Q: What surface does the binder cover? The target is a peptidyl-prolyl cis-trans isomerase from Choreotrichia, and the binder is a 65-residue minibinder.

Target sequence: MNTRQLFNINKRGFASLYNYSSAANPRVYLTVAKGDKRLGDLVFELYAEQAPATSESFRTLCAGSEGQSFAGTSFHQGMSGFGISGGRMGEENVGAFGVRLQDEDLSLRHHKRGQLTLPNDGENTGGSEFTITFGEASYLDGYQTVFGELVDGQRVLDALEAGVDRHGSVSEDFKIVASGQK

Starting binder sequence: MTPEEAYALFYFLFGEPPPAEGRSPEEVIRSPEFLEYLEKILPNLSPLRKKQLERLIAEVKKINQ

Computed backbone of the complex, before any changes:
Amino acid sequence: MNTRQLFNINKRGFASLYNYSSAANPRVYLTVAKGDKRLGDLVFELYAEQAPATSESFRTLCAGSEGQSFAGTSFHQGMSGFGISGGRMGEENVGAFGVRLQDEDLSLRHHKRGQLTLPNDGENTGGSEFTITFGEASYLDGYQTVFGELVDGQRVLDALEAGVDRHGSVSEDFKIVASGQK
Amino acid sequence: MTPEEAYALFYFLFGEPPPAEGRSPEEVIRSPEFLEYLEKILPNLSPLRKKQLERLIAEVKKINQ
Repeated sequence: MNTRQLFNINKRGFASLYNYSSAANPRVYLTVAKGDKRLGDLVFELYAEQAPATSESFRTLCAGSEGQSFAGTSFHQGMSGFGISGGRMGEENVGAFGVRLQDEDLSLRHHKRGQLTLPNDGENTGGSEFTITFGEASYLDGYQTVFGELVDGQRVLDALEAGVDRHGSVSEDFKIVASGQK
Repeated sequence: MTPEEAYALFYFLFGEPPPAEGRSPEEVIRSPEFLEYLEKILPNLSPLRKKQLERLIAEVKKINQ
């Protein structure tokens, strides 16, 4: 490794390599309601290159093609300034086809608002539950797989954040009422 | 890591807030009983969860130096 390559590696390690987007990545949507009022869609790009199994599980649950979907699930956990979690489909947190997901590339950074990150209960226990970040969440780096980002629907994400506090309470009845692939 | 970030890390990793009993996130993180609680649950965790919690314990100790 020459001197110029070493300098570029150090520079990239702080900020410049946080672009996981690709034209080939799938896009999905979640339609969010607050009680009976439709708020609109969150539209995500899924990082299929870096997190293929997690992306495929999320895409499948959005599409509803295997009889399970996010429709009818809630946002149940959230903390203003940090994130909001939803999509849990029962007592066991399992992914598409009723299986737990392997951890994938944990080196991806929680570097901005609107990223999808995958909760787990230890090694290789990811499921349908997901978290959307409200900002940079570097404290989650190395703990959870980052697998997507918001590409449309920031006003809906703002409305979700307005319904949580800094103590971890969700004060509004936020539900996913529809989902799909674009 | 700030006290609020340590609280949030626990919250999102474990799916539940720490035992707060009406205290703020900072008050919980700075309390001696929170570190005692973390150390009590540590032996029963999977190897990966142990590693995660050991890192959180180290951060909480740093916050409280």

A: It covers several strands, the neighbouring loops and a short helical stretch. All structures and outcomes here are computed predictions, and none comes from an assay.

The binder's first helix lies across the target's Gln77, Met79, Phe82, Tyr139 and Tyr143. Its fourth helix meets the target loop from Asn120 to Glu123 and also touches Tyr143. Throughout, residues numbered up to 65 are the binder's and higher numbers are the target's.

Q: Each trial builds on the best design so far, initially the starting one. Might the E4D/L9E/R49M variant be expected to bind the target more poorly?

A: Yes, much poorer binding is expected. Originally, Glu4 and Arg49 form salt bridges with the target's Arg166 and Asp121, while Leu9 packs against Tyr139 and Tyr143. The variant has no reliable pose, but shortening one charged side chain, neutralising another and putting an acid against aromatic rings could each do harm.

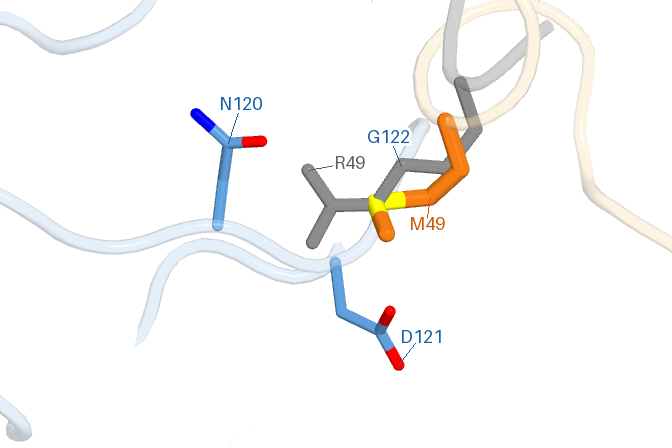
R49M beside target Asn120, Asp121 and Gly122, with the old side chain gray, the new one orange and the target's residues blue. Throughout, dashed lines are the polar contacts of just the one model drawn; the description keeps to bonds found in a majority of the models.

Q: Assume E4M/Y7D/L9V were introduced. Is binding predicted to drop?

A: Yes, steeply, and the binder cannot be placed with confidence. Methionine cannot reproduce Glu4's salt bridge, and valine has less reach than Leu9. Aspartate removes the Tyr7 ring that rests on target Met79, along with the hydroxyl suited to bonding with His167's backbone. Any of these may contribute.

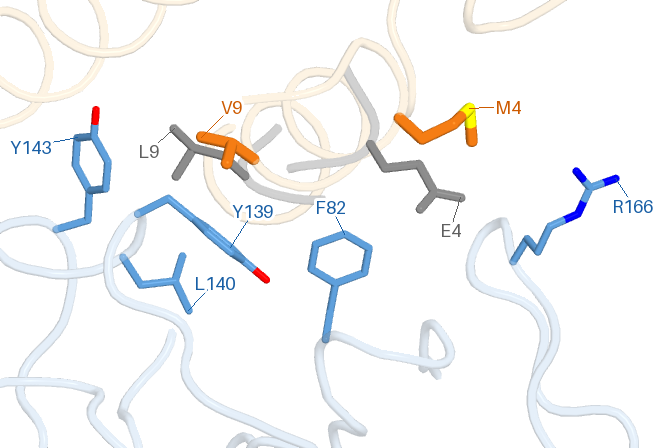
L9V and E4M with target Phe82, Tyr139, Tyr143 and Arg166.

Q: Does E4L/E5Y/L13W make this a weaker binder?

A: Yes, a far weaker one in the prediction. The new residues still touch the target's Phe82, Tyr139 and Tyr143 respectively, but the salt bridge to Arg166 is gone. Leu9 also loses Tyr143, and Phe12 loses Thr131, suggesting that the bulkier helix sits less snugly.

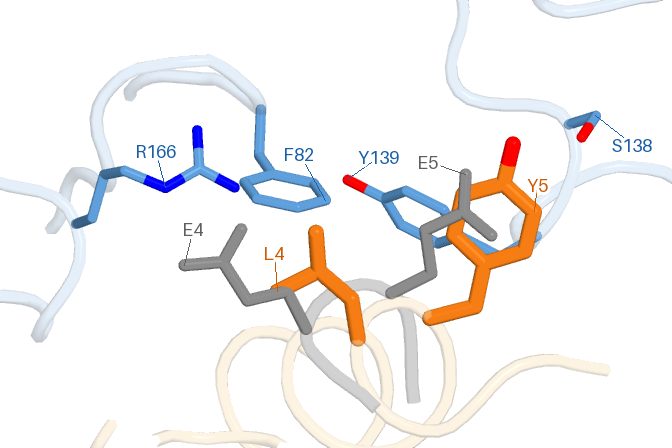
E4L and E5Y with target Phe82, Tyr139 and Arg166.

Q: Would you keep the L48M/R49I/R55K variant or drop it?

A: Drop it; predicted binding suffers badly. Beforehand, Leu48 lies against target Gly122 and Glu123, Arg49 bonds to Asp121 and the Asn120 backbone, and Arg55 rests on Tyr143. No dependable pose emerges afterwards. Isoleucine can make neither of Arg49's polar bonds, which is one plausible cause.

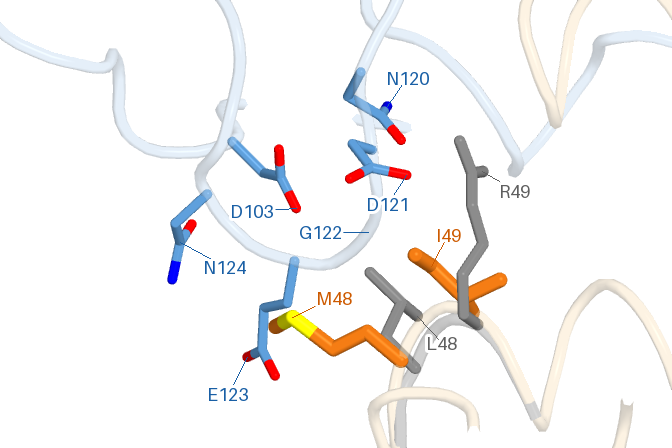
L48M and R49I, laid onto the earlier design's pose, near target Asn120 to Asn124.

Q: Summarise the binding consequence of Y7F/L13F/P25A.

A: Reduced binding is predicted. Phe7 stays on target Met79 but lacks the hydroxyl that bonds to the His167 backbone, and Ala25 only grazes His167, where proline packed. Phe13 keeps Tyr143. Although Phe12 gains Phe82, Met1, Glu4 and Leu9 each lose an aromatic partner, so the cost may be spread along the first helix.

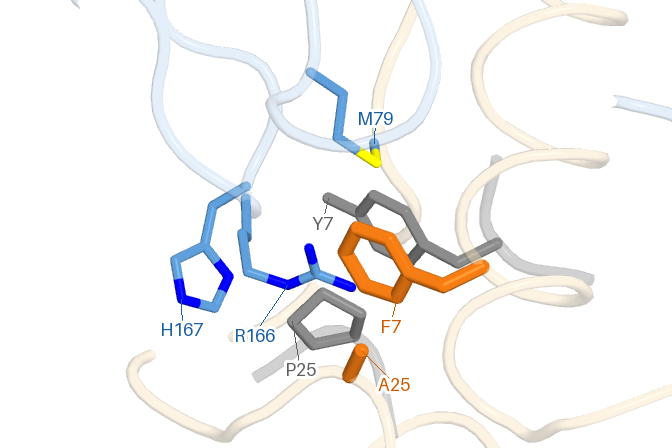
Y7F and P25A with target Met79, Arg166 and His167.

Q: Is F12Y/E26S/L48Y a weaker or stronger partner for the target?

A: Much weaker, the prediction suggests. Phe12 packs on target Gln77, Gly83 and Thr131; tyrosine keeps Thr131, reaches Leu140 and hydrogen-bonds to the Gly83 backbone. Tyr48 retains leucine's partners, and position 26 has no lasting contact either way. Gly15 gains a backbone bond to Gln77, but the Glu4 salt bridge and Pro25's packing disappear. Accommodating the hydroxyl at position 12 may shift the binder.

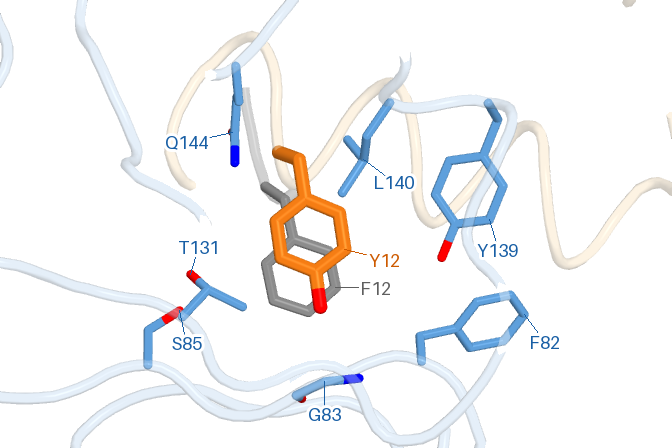
F12Y with target Phe82, Gly83, Thr131 and Leu140.

Q: Might L9F/F12L/L13K be expected to bind more poorly?

A: Yes, far more poorly. Leu12 merely brushes the surface where phenylalanine packed. Phe9 exchanges target Tyr143 for Leu140, and Lys13 leaves Tyr143 to bond with the Asn120 backbone. Ala8, Tyr11 and Pro25 lose contacts too. The new hydrogen bond seems a poor trade for so much packing.

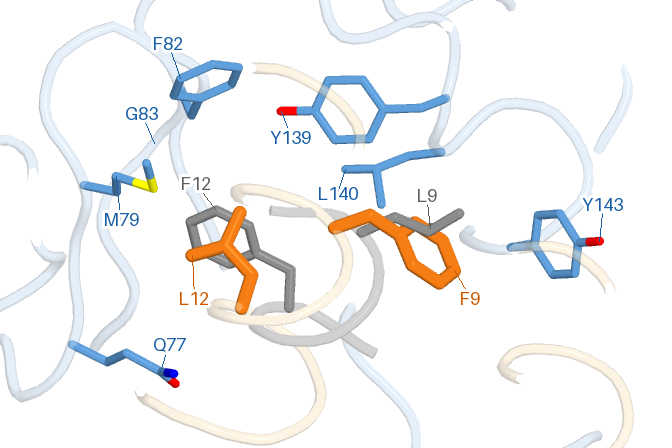
F12L and L9F with target Gln77, Phe82, Gly83, Tyr139 and Tyr143.

Q: With A8L/L13E/L48F, is binding predicted to drop?

A: Yes, sharply, with no trustworthy pose. Ala8 normally nestles against the target's Met79, Phe82 and Tyr139, where leucine may not fit. Glutamate puts a charge where Leu13 meets Tyr143, and phenylalanine adds bulk by the Gly122 loop. Their effects cannot be separated.

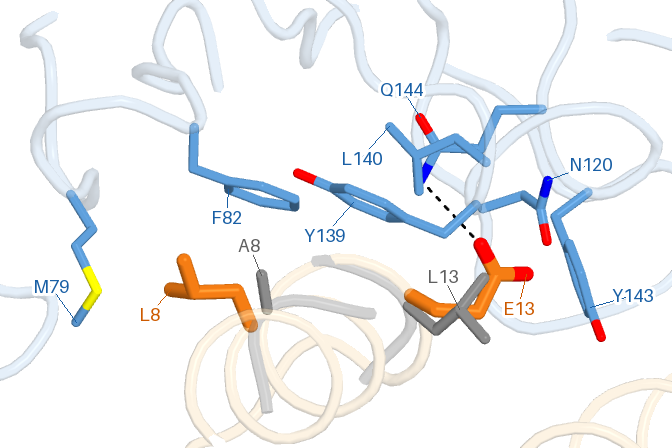
A8L and L13E with target Met79, Phe82, Tyr139 and Tyr143.

Q: Does A8Q/S46G/R49N weaken the binder?

A: Yes, greatly, according to the prediction, and the pose is again uncertain. Glutamine may crowd the hydrophobic site around Ala8, while asparagine cannot replace Arg49's charge opposite target Asp121. Ser46 has no stable target contact, though glycine could loosen its loop.

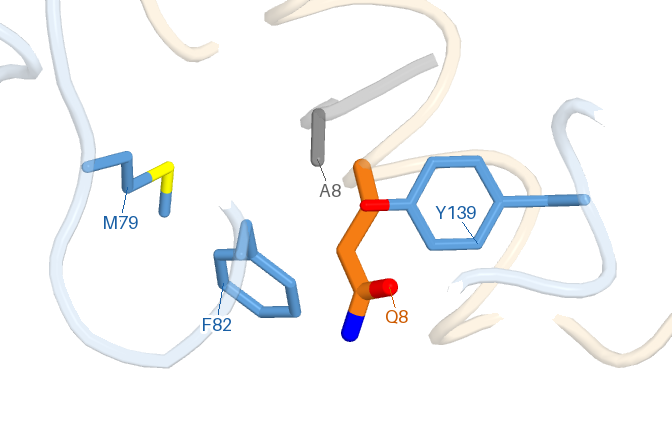
A8Q with target Met79, Phe82 and Tyr139.

Q: Would you keep or drop L48K/Q52H/E54Q?

A: Keep it; predicted binding improves, making this the best design so far. Lys48 retains leucine's packing on target Gly122 and Glu123 and adds Thr125. His52 keeps glutamine's contact with Tyr143 and adds Gly122. Position 54 stays off the interface.

Nearby, Lys51 gains a salt bridge with Glu123, and Arg55 bonds to the Gly142 backbone, although Pro25's packing and Arg49's bond to Asn120 are lost. Adding a positive charge and removing a negative one plausibly suits this acidic loop, but no single replacement can be credited.

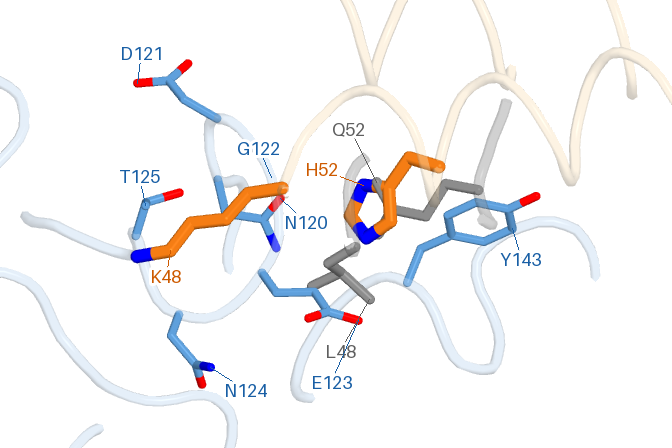
L48K and Q52H with target Gly122, Glu123, Thr125 and Tyr143.

Q: What is the binding consequence of adding A8S/F12M/K48F?

A: Greatly reduced binding is predicted, without a convincing pose. Serine brings a hydroxyl into Ala8's hydrophobic site, methionine removes the ring lying on target Phe82, Gly83 and Thr131, and phenylalanine removes Lys48's charge beside Glu123. Each could weaken the fit.

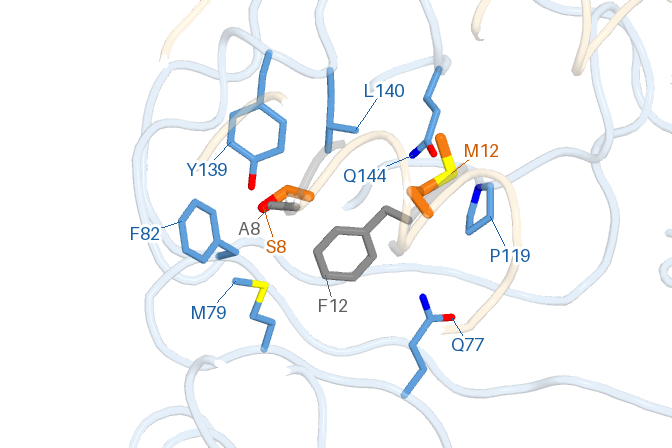
F12M and A8S, laid onto the earlier design's pose, with target Met79, Phe82 and Tyr139.

Q: Is P25A/H52A/R55Q a weaker or stronger partner?

A: Far weaker, as modelled. Ala52 still touches target Tyr143 but no longer reaches Gly122. Gln55 also stays on Tyr143 and hydrogen-bonds to it, giving up arginine's bond to the Gly142 backbone. Since Pro25 was only skimming the target by now, the fourth helix is the likelier source of the loss.

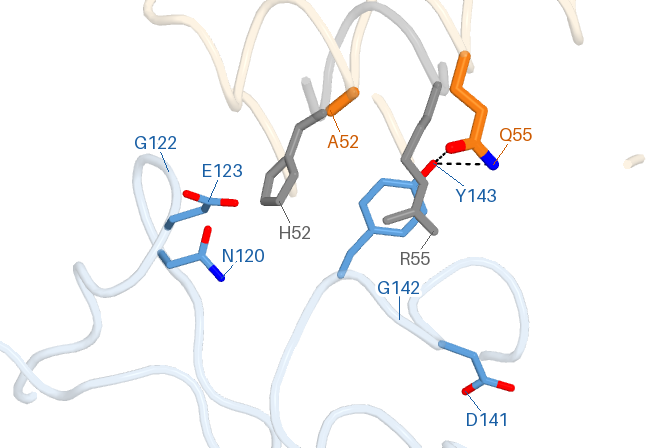
R55Q and H52A with target Gly122, Gly142 and Tyr143.

Q: Might L9F/Y11F/R55P be expected to bind more poorly?

A: Yes, much more poorly. Phe9 touches target Tyr139 as well as Tyr143. Phe11 keeps tyrosine's packing but loses its hydrogen bonds to Gln77, Gly78 and Gly168. Pro55 gives up the Gly142 bond and scarcely reaches Tyr143, and Lys51's packing on Glu123 lapses. Proline lacks a backbone amide hydrogen and may distort the fourth helix.

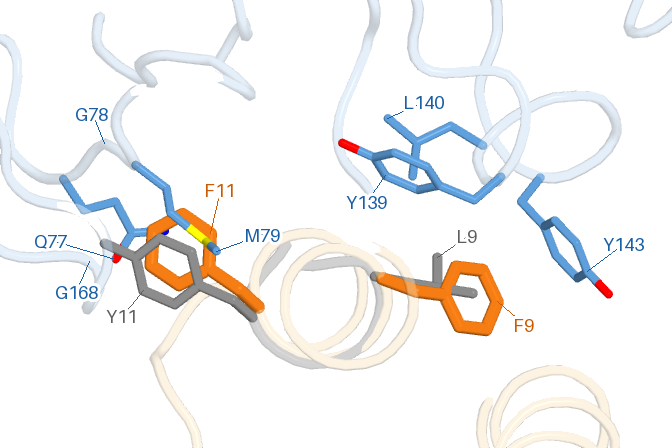
Y11F and L9F with target Gln77, Gly78, Met79, Tyr139, Tyr143 and Gly168.

Q: Assume Y11F/L56F/I63L were introduced. Is binding predicted to drop?

A: No, it is predicted to rise, and this becomes the best design so far. Phe11 again loses the hydrogen bonds while packing on target Gln77, Gly78, Met79 and Gly168, so those bonds appear dispensable here. Whereas Leu56 hardly met Tyr143, Phe56 bonds to it through its backbone, and Arg55 gains packing on Gly142. Position 63 makes no persistent contact. The fourth helix may be better seated, though no replacement is tested alone.

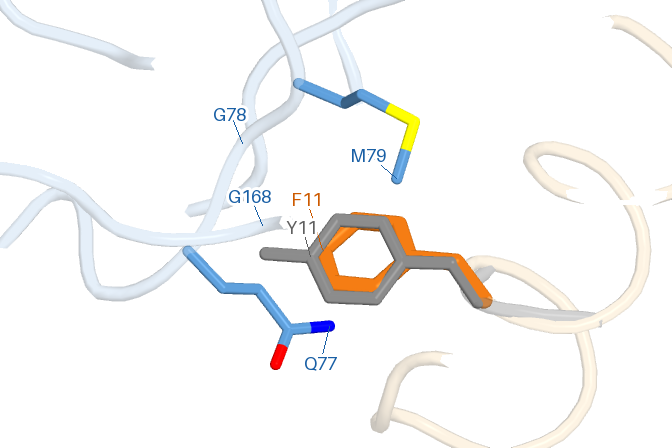
Y11F with target Gln77, Gly78, Met79 and Gly168.

Q: Does F11L/K48Y/K51R make it a weaker binder?

A: Yes, weaker binding is predicted. Leu11 keeps target Gln77 and Gly168 but loses Gly78 and Met79, suggesting that a ring covers this patch better. Tyr48 keeps lysine's partners without its charge, and Arg51 holds the Glu123 salt bridge but not the packing. Glu4 and Tyr7 gain contacts, while His52 loses Gly122 and Arg55 loosens from Asp141 and Gly142.

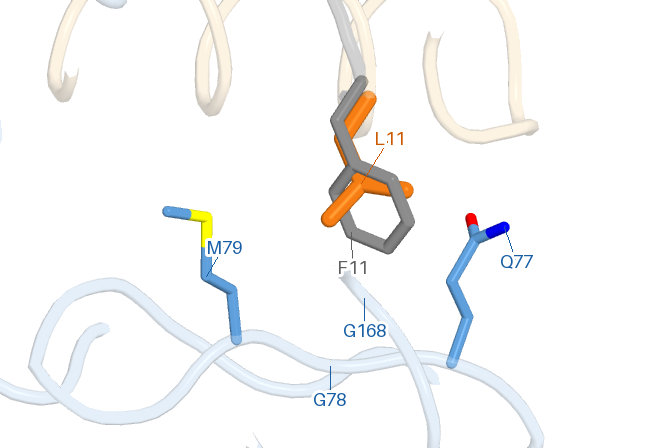
F11L with target Gln77, Gly78, Met79 and Gly168.

Q: Would you keep or drop E5R/F11Y/L13F?

A: Drop it; predicted binding suffers heavily. Arg5 stays on target Tyr139 and adds bonds to Glu136 and Ser138, and Tyr11 recovers its hydrogen bonds. However, Phe13 leaves Tyr143, Phe12 trades Thr131 for Gln77 and Met79, and Phe56 loses its bond to Tyr143. The extra polar bonds apparently fail to offset the disturbed fit.

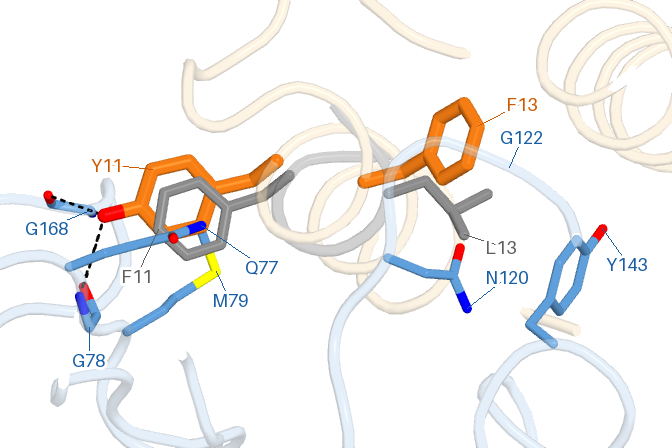
F11Y and L13F with target Gln77, Gly78, Asn120, Gly122, Tyr143 and Gly168.

Q: Which design is best overall?

A: The one carrying Y11F/L48K/Q52H/E54Q/L56F/I63L. It is predicted to bind far better than the start, with a confidently modelled interface.

Final binder sequence: MTPEEAYALFFFLFGEPPPAEGRSPEEVIRSPEFLEYLEKILPNLSPKRKKHLQRFIAEVKKLNQ

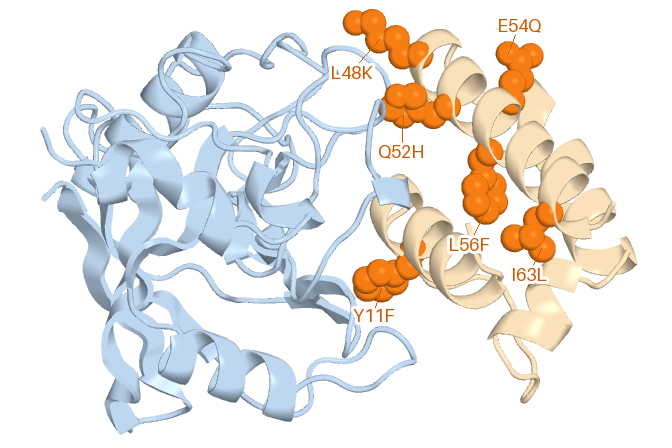
The final complex, with the target pale blue, the binder pale orange and side chains that differ from the start as orange spheres.

Q: What does this target want from a binder?

A: On the first helix, the predictions favor close hydrophobic packing: a small Ala8 against the target's Phe82 and Tyr139, leucines at 9 and 13 against Tyr143, a ring at 11 over Gly78 and Met79, and Phe12 on Phe82, Gly83 and Thr131. Tyr7 covers Met79, and an acidic Glu4 pairs with Arg166.

On the fourth helix, they favor positive side chains at 48, 49 and 51 facing the target's Asp121 and Glu123. His52 spans Gly122 and Tyr143, Arg55 reaches the backbone of Asp141 and Gly142, and Phe56 sits beside Tyr143.

Because replacements come in groups, these preferences are inferences. The predictions argue against larger or polar residues at 8, charges or rings at 9 and 13, replacing Phe12, removing the charge at 4 or 49, and proline at 55. They also give no support to adding hydrogen bonds at the expense of packing.